# A nanobody against an RCK C-terminal domain-containing protein

A tryptophan in a surface loop is the most distinctive residue of this site, with a helix and several strand residues nearby. The target is an RCK C-terminal domain-containing protein, possibly just one domain of it, and the binder is a nanobody. All structures and outcomes here were computed, with none measured in the lab.

Target sequence: MKLFQRKILVQAFQLPLWGQSADEIPPQWLVRRLQSGDLEVNRLGGLTMATPFGVQSCAAGDIVLLTDDDTIQFAKPEDLAKFEVVTGDQLLKAA

Starting nanobody: EVQLVESGGGLVRAGGSLRLSCAASLRSSGLILAQMGWFRQDPGKEREFVAAITADGSSTSYPDSVKGRFTISKDNARNAVYLQMNNLKPEDTAVYYCAVEVFDKALKLWKTYWGQGTQVTVSS

Predicted structure:
Amino acid sequence: MKLFQRKILVQAFQLPLWGQSADEIPPQWLVRRLQSGDLEVNRLGGLTMATPFGVQSCAAGDIVLLTDDDTIQFAKPEDLAKFEVVTGDQLLKAA
Amino acid sequence: EVQLVESGGGLVRAGGSLRLSCAASLRSSGLILAQMGWFRQDPGKEREFVAAITADGSSTSYPDSVKGRFTISKDNARNAVYLQMNNLKPEDTAVYYCAVEVFDKALKLWKTYWGQGTQVTVSS
Repeated sequence: MKLFQRKILVQAFQLPLWGQSADEIPPQWLVRRLQSGDLEVNRLGGLTMATPFGVQSCAAGDIVLLTDDDTIQFAKPEDLAKFEVVTGDQLLKAA
Repeated sequence: EVQLVESGGGLVRAGGSLRLSCAASLRSSGLILAQMGWFRQDPGKEREFVAAITADGSSTSYPDSVKGRFTISKDNARNAVYLQMNNLKPEDTAVYYCAVEVFDKALKLWKTYWGQGTQVTVSS
């Protein structure tokens, strides 16, 4: 059996939770989906979205990911530690 | 609009305990509570995060400086939050502010509201 690995770049925004999340303005890709109703804030402070496979939701302090194919995914904050942070210097060096 | 009413501050000796209370009134159906918490501030310094709890009460957050000594809890029915402060130290002396963060459905953004603050003084 041969194993293959693919790296993808994602943009991440942590829903507000003091002491864990950065105090950041929501990115435009998130704001647009909130305005369109593709994402909705549920009454517990998390997000809800409909997908072809059913309704998905997350909680306050969870991570909203925008993948390179322009799709939204939810992740737990502990899962973010499994990602590698990419900086502008790292992108320039990889060229 | 959001109104916050804080109570429970005072003077206590080192090693003592205090319990702070905060009740939030969300006066618009267009606001969704996201989290509640406590911050503190010494004169001339920036506000310091102390404790947070999510609107559903499922997650809490503390800085290392108070972890194990302070406990945040929430009464979900009343939108009330409490801070139990045990084994108090002189460096815990500060004005303690209740804070709530809500999502404004009309503006599609998160907003933070602050209480008036309550003084906690820990004497040696």

Residues are numbered sequentially along each chain, without an antibody numbering scheme. The tryptophan is the target's W18. Each variant was compared with the parent, meaning the best design up to that point, and every swap was made in the nanobody.

## The helix and the tryptophan loop

The first swap was K to I at position 108, in CDR3, where the lysine lay against Q35 of the target's helix. Predicted binding was stronger, and this variant became the parent. The isoleucine kept that contact and added target V31 and L34, although the binder's I32 lost touch with target R43. A branched hydrocarbon probably suited this greasy helix face better than a flexible, charged side chain.

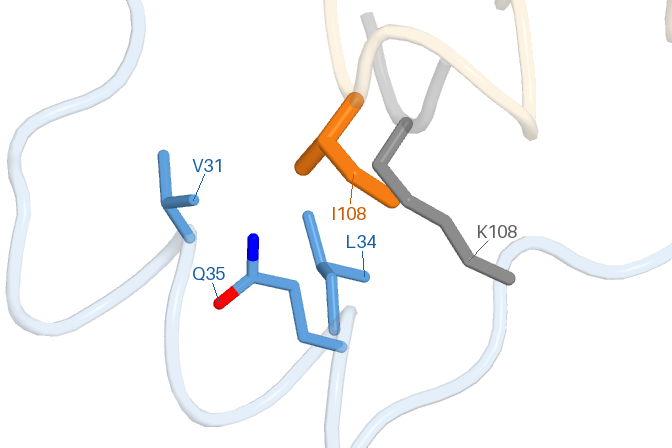
K to I at position 108 beside target V31, L34 and Q35, with the old side chain gray, the new one orange and target residues blue. Each close-up shows one of several predicted models, with close polar atoms joined by dashes; the discussion ignores those that don't recur across predictions.

Next came A to S at position 99, a CDR3 alanine that rested on target W18. The variant ranked lower. Serine made no consistent contact with the target, and the binder's T112 also came off W18. A hydroxyl was likely a poorer neighbor for the ring than a plain methyl.

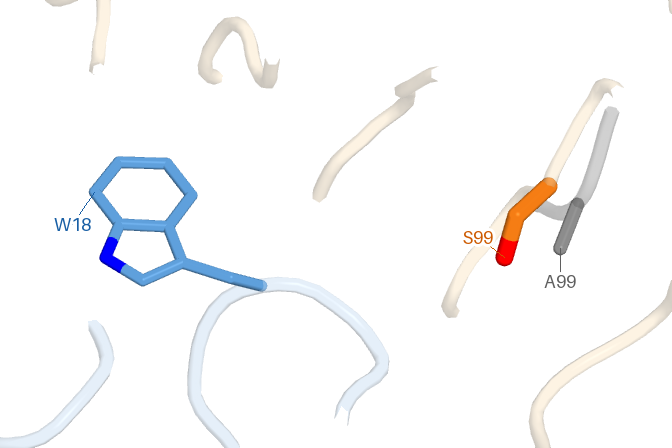
A to S at position 99, with target W18.

One variant combined G to A at position 37, I to V at position 108 and L to I at position 109. The glycine had grazed target W18, the isoleucine covered the helix, and the leucine brushed target P26. Predicted affinity fell sharply. Valine kept the helix contacts and I109 remained peripheral, while A37 pressed on W18 and the binder's S61 lost its hydrogen bond to the W18 backbone. Crowding at the tryptophan was plausible, but no single swap could be blamed.

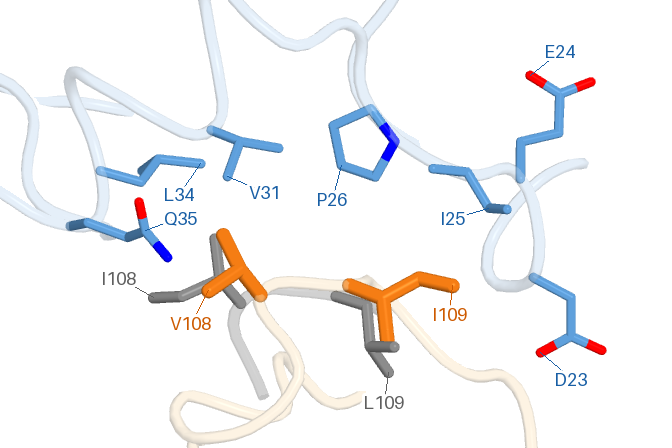
I to V at position 108 and L to I at position 109, with target E24, P26, V31, L34 and Q35.

E to W at position 101 replaced a CDR3 glutamate that lay against target P16 and W18. This design was predicted to bind much worse. The new ring touched both residues and target L17 too, while the binder's Q35 lost L17. Such a bulky group may have disturbed the fit of its neighbors around the loop.

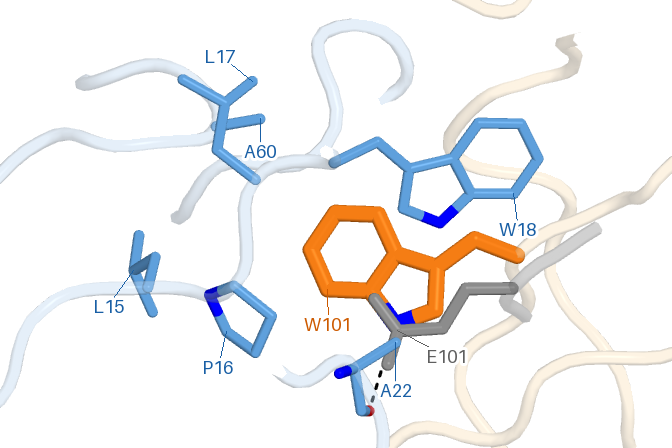
E to W at position 101, among target L15, P16, L17 and W18.

G to R at position 37 was tried alone, at the glycine that only just reached target W18. It ranked far lower, and the prediction gave no reliable binding arrangement. There were thus no contacts to interpret, though a long, charged side chain probably had no room beside the tryptophan.

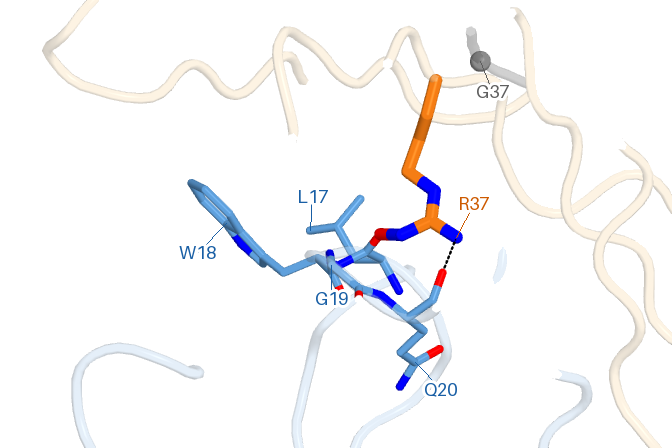
G to R at position 37, near target L17, W18, G19 and Q20.

Three swaps then came together: I to Q at position 32, E to D at position 101 and F to I at position 103. The old residues had touched target V41, target P16 and W18, and target L34 and V41, respectively. Predicted binding was far weaker. Again the nanobody had no dependable placement, so the effects of the three could not be separated.

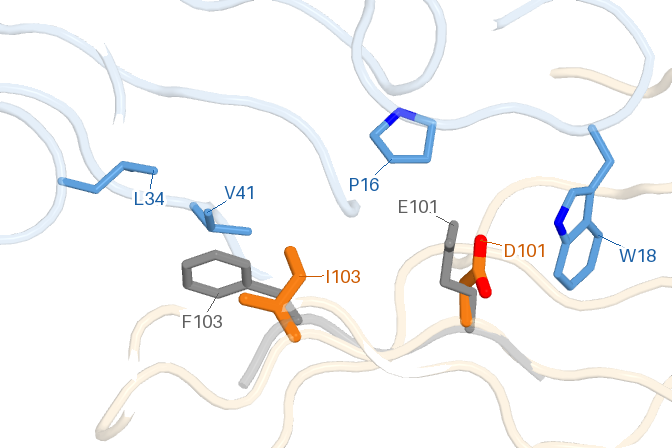
E to D at position 101 and F to I at position 103, overlaid on the parent's pose with target P16, W18, L34 and V41.

Q to G at position 35 removed a CDR1 side chain that lay against target L17 and W18, at a residue hydrogen-bonded to the W18 backbone. Predicted affinity dropped steeply. Glycine hardly reached W18, and the nanobody shifted, losing contacts with target G19 and L44 along with the hydrogen bond from its S61. The glutamine appeared to help hold the whole binder in register.

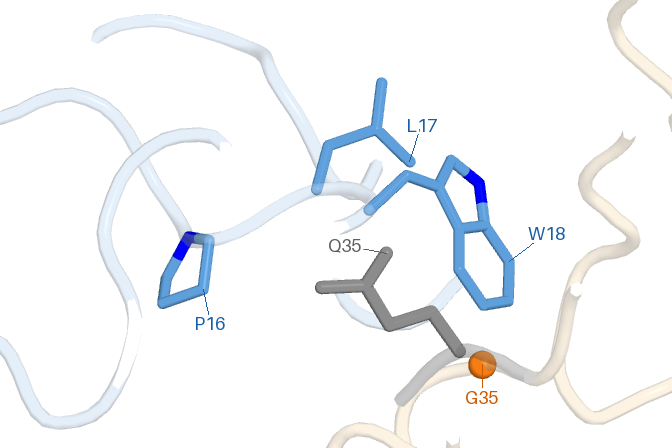
Q to G at position 35, with target P16, L17 and W18.

E to Q at position 101 exchanged the acid resting on target P16 and W18 for its amide. The variant ranked higher and took over as parent. Glutamine preserved both contacts and added a hydrogen bond to target E24. The likely explanation was that it kept glutamate's shape while replacing a negative charge near E24 with a hydrogen-bond donor.

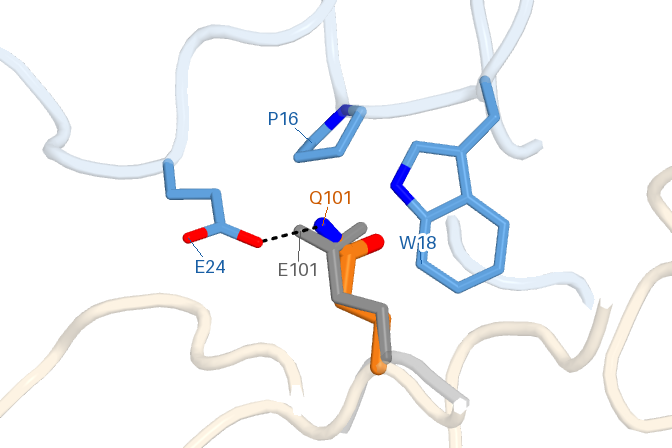
E to Q at position 101, with target P16, W18 and E24.

## CDR2 and CDR1

In CDR2, D to N at position 56 was joined by S to F at position 58 and S to N at position 61. In the parent, D56 skimmed target R43 and L44, S58 skimmed L44, and S61 lightly touched target W18. Predicted binding was about the same, so the parent stayed. N56 settled against L44 and N61 hydrogen-bonded to the W18 backbone, while F58 found no stable partner. The new contacts brought no net benefit, for reasons the structure left unclear.

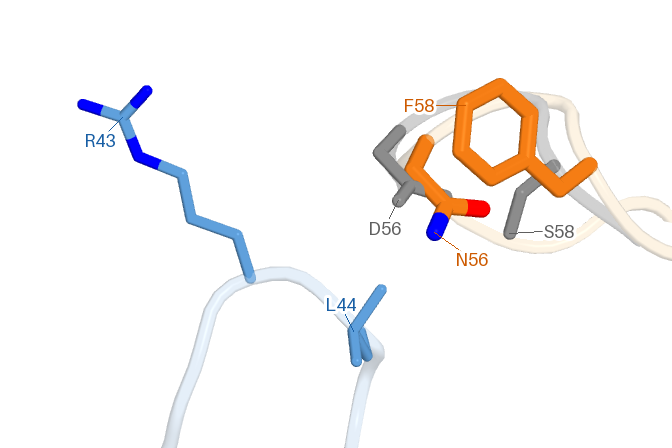
D to N at position 56 and S to F at position 58, near target R43 and L44.

Q to I at position 35 put a hydrocarbon in place of the glutamine that touched target W18 and bonded to its backbone. The result ranked far below the parent. Isoleucine contacted W18 and target A60, but the backbone bond was gone, as was the bond from binder Q101 to target E24. Together with the glycine result, this suggested that packing could not replace the amide's polar grip.

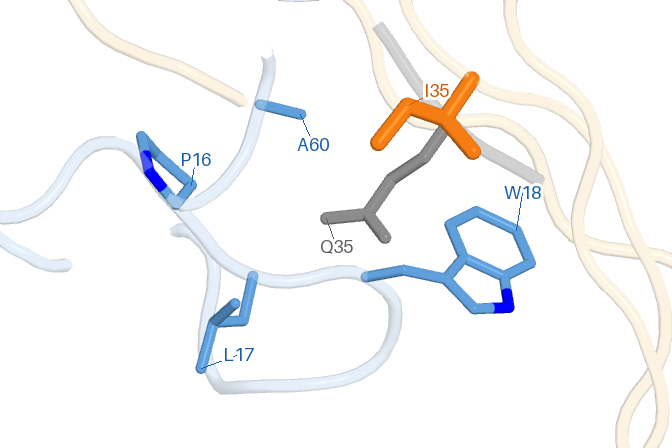
Q to I at position 35, with target P16, L17, W18 and A60.

I to R at position 32 changed a CDR1 residue that leaned on target V41. Predicted affinity was essentially unchanged, and the swap was not kept. Arginine made no lasting target contact, which implied that the isoleucine had contributed little.

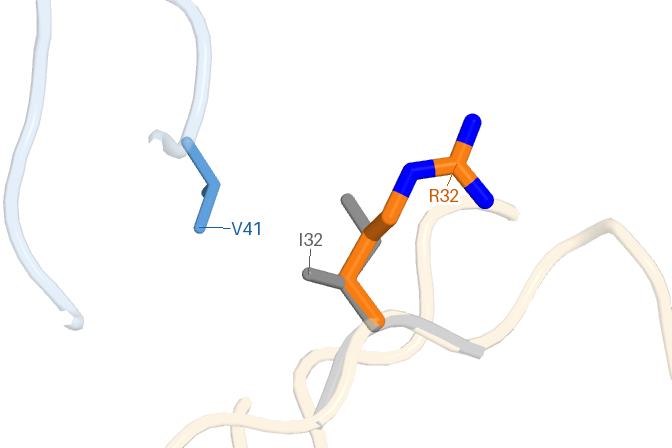
I to R at position 32, beside target V41.

G to L at position 37 returned to the glycine at the edge of target W18. The nanobody was predicted to bind far worse. Leucine held no steady contact and the pose moved: the binder's F39 and A99 came off W18, and its Q35 lost the backbone bond. Every variant with a side chain here had fared badly, so glycine probably supplied space that the tryptophan needed.

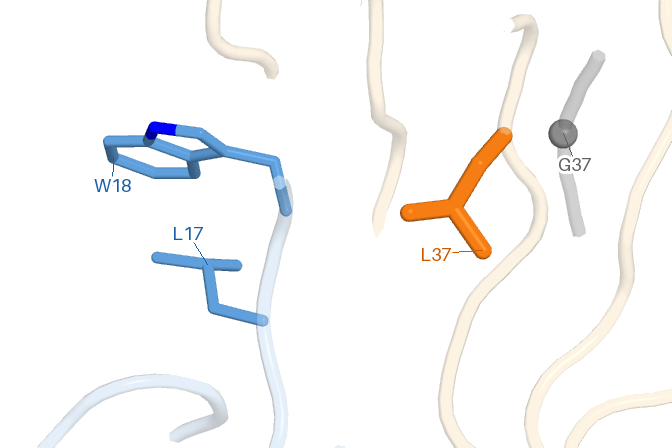
G to L at position 37, with target L17 and W18.

## CDR3 along the target's E24

T to I at position 112 altered a threonine that both touched target W18 and hydrogen-bonded to target E24. Predicted binding weakened greatly. Isoleucine still reached W18 but made no bond to E24, and the binder's W110 lost its packing and its backbone-to-backbone hydrogen bond with that glutamate. The threonine hydroxyl seemed to support a small polar network.

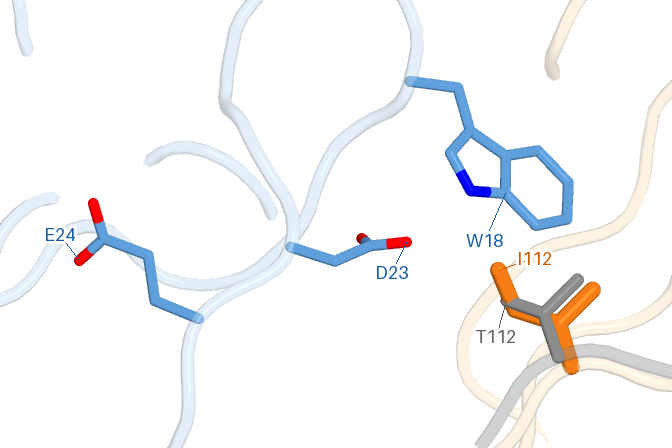
T to I at position 112, with target W18, D23 and E24.

Another variant carried I to M at position 108, L to G at position 109 and T to N at position 112. Those residues had, in turn, covered the target helix, brushed target E24 and P26, and bridged target W18 and E24. It ranked much lower. Methionine missed target V31, glycine had no steady contact, and asparagine kept only W18. The binder's Q101 and W110 also let go of E24, a loss that may have mattered but could not be assigned to one swap.

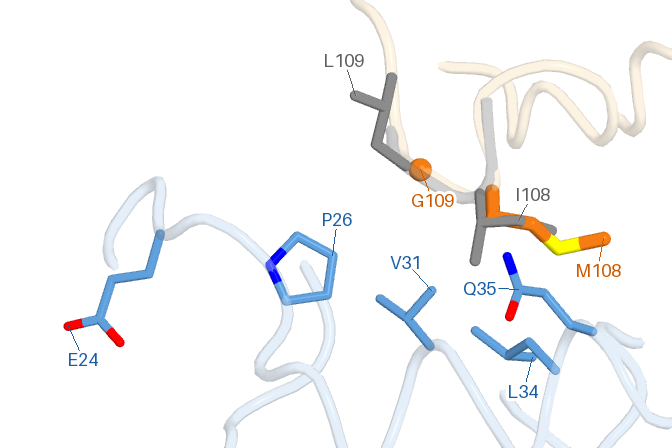
I to M at position 108 and L to G at position 109, with target E24, P26, V31, L34 and Q35.

## CDR1 and CDR3 on both sides of the loop

A to L at position 34, Q to H at position 35 and I to M at position 108 were made together. The alanine had barely reached target G45, the glutamine bonded to the target's W18 backbone, and the isoleucine sat on the helix. Predicted affinity fell a long way. The new leucine touched target V41, R43 and G45, and methionine kept the helix contacts, but histidine lacked the backbone bond and the pose shifted. That echoed the other swaps at position 35, without isolating the cause.

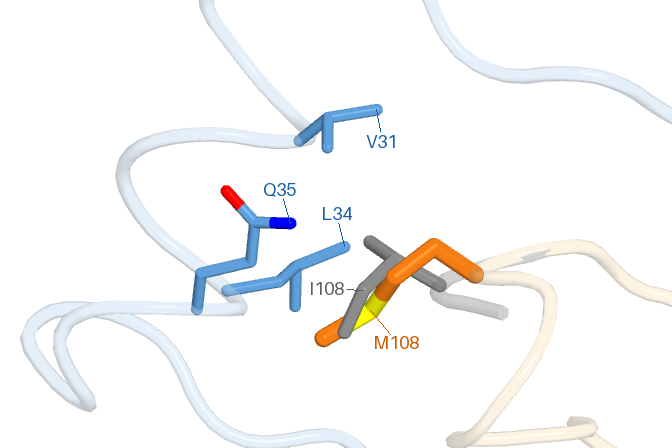
I to M at position 108, against target V31, L34 and Q35.

L to G at position 109 was then made by itself, removing the leucine that grazed target E24 and P26. This variant was predicted to bind worse. Glycine made no regular contact, and binder Q101 and W110 both lost their hold on E24. Despite touching so little, leucine may have helped shape CDR3 for those bonds.

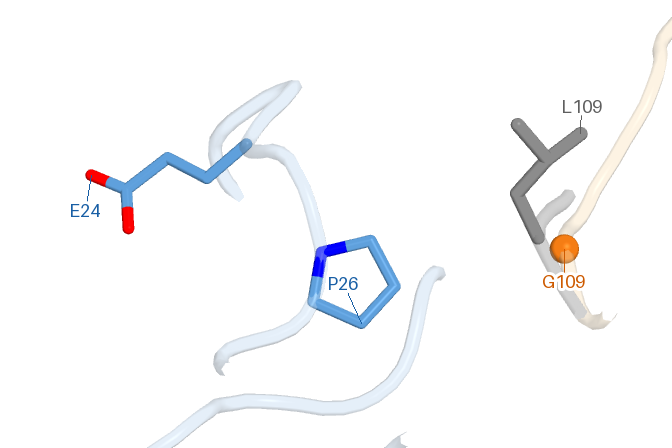
L to G at position 109, near target E24 and P26.

F to L at position 103 shrank the CDR3 residue that spanned target L34 and V41. The ranking dropped sharply. Leucine reached only V41, the binder's I108 came off target Q35, and Q101 and W110 lost their hydrogen bonds to target E24. The aromatic ring probably filled the space between helix and strand and steadied the rest of CDR3.

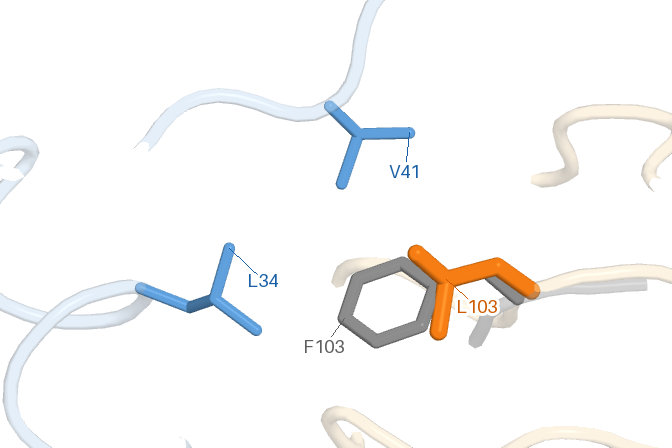
F to L at position 103, with target L34 and V41.

L to F at position 109 enlarged the leucine on the fringe of target E24 and P26. Predicted binding was much weaker. The ring packed against target I25 and P26, yet binder Q101 and W110 again lost E24. Since a smaller and a larger residue broke the same contacts, this position seemed to matter mostly for how it set the loop.

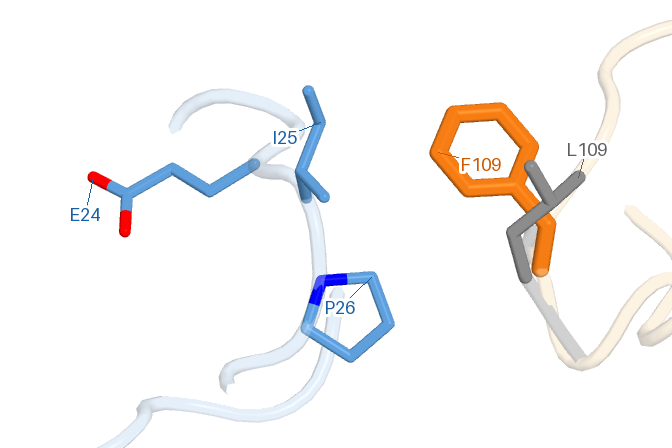
L to F at position 109, with target E24, I25 and P26.

A to H at position 34 was combined with T to I at position 54 and S to T at position 61. All three old residues made only glancing contact: A34 with target G45, T54 with target L44 and A60, and S61 with target W18. Predicted affinity rose, making this the new parent. Histidine packed on target P16 and G45 and hydrogen-bonded to the P16 backbone, while isoleucine settled onto L44 and A60. T61 stayed marginal, and the binder's I32 left target V41. The added bond and the nonpolar packing were both plausible contributors, though neither was tested alone.

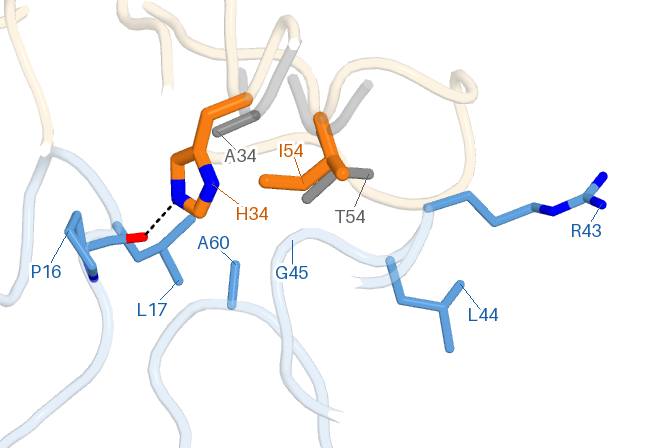
T to I at position 54 and A to H at position 34, with target P16, L44, G45 and A60.

## The whole interface

That variant was the best overall. It carried H34, I54, T61, Q101 and I108, ranked far above the starting nanobody, and had a confidently predicted interface.

Final nanobody: EVQLVESGGGLVRAGGSLRLSCAASLRSSGLILHQMGWFRQDPGKEREFVAAIIADGSSTTYPDSVKGRFTISKDNARNAVYLQMNNLKPEDTAVYYCAVQVFDKALILWKTYWGQGTQVTVSS

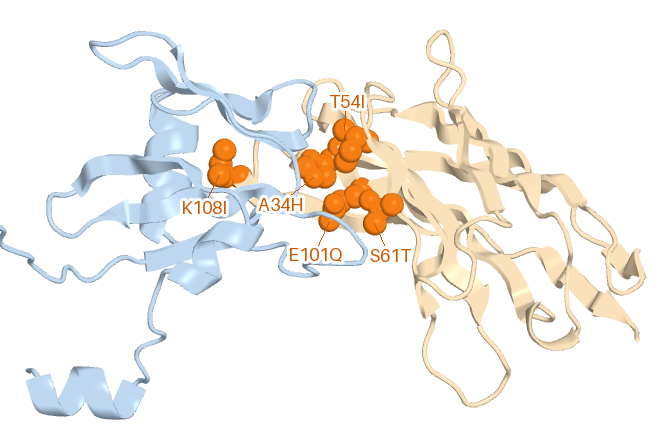
The final complex, with the target pale blue, the binder pale orange and the side chains that differ from the start as orange spheres.

The predictions favor a binder that encloses target W18 without crowding it. The binder's F39, F49, A52 and A99 line that space, with glycine leaving room at position 37 and glutamine at position 35 bonding to the W18 backbone. At target E24, they favor neutral hydrogen-bond donors, Q101 and T112, backed by the binder's W110 and a leucine at position 109.

On the target's nonpolar surfaces, the preferred binder residues are isoleucine at position 108 for the helix and phenylalanine at position 103 between target L34 and V41. Histidine at position 34 and isoleucine at position 54 are supported only as part of a set with T61, while position 32 appears tolerant.

The changes to avoid, by these predictions, are a side chain at position 37, loss of the amide at 35, serine at 99, a bulky ring at 101, a smaller residue at 103 and anything that loosens CDR3 from target E24. Extra packing did not make up for losing the hydrogen bonds to the W18 backbone or to E24.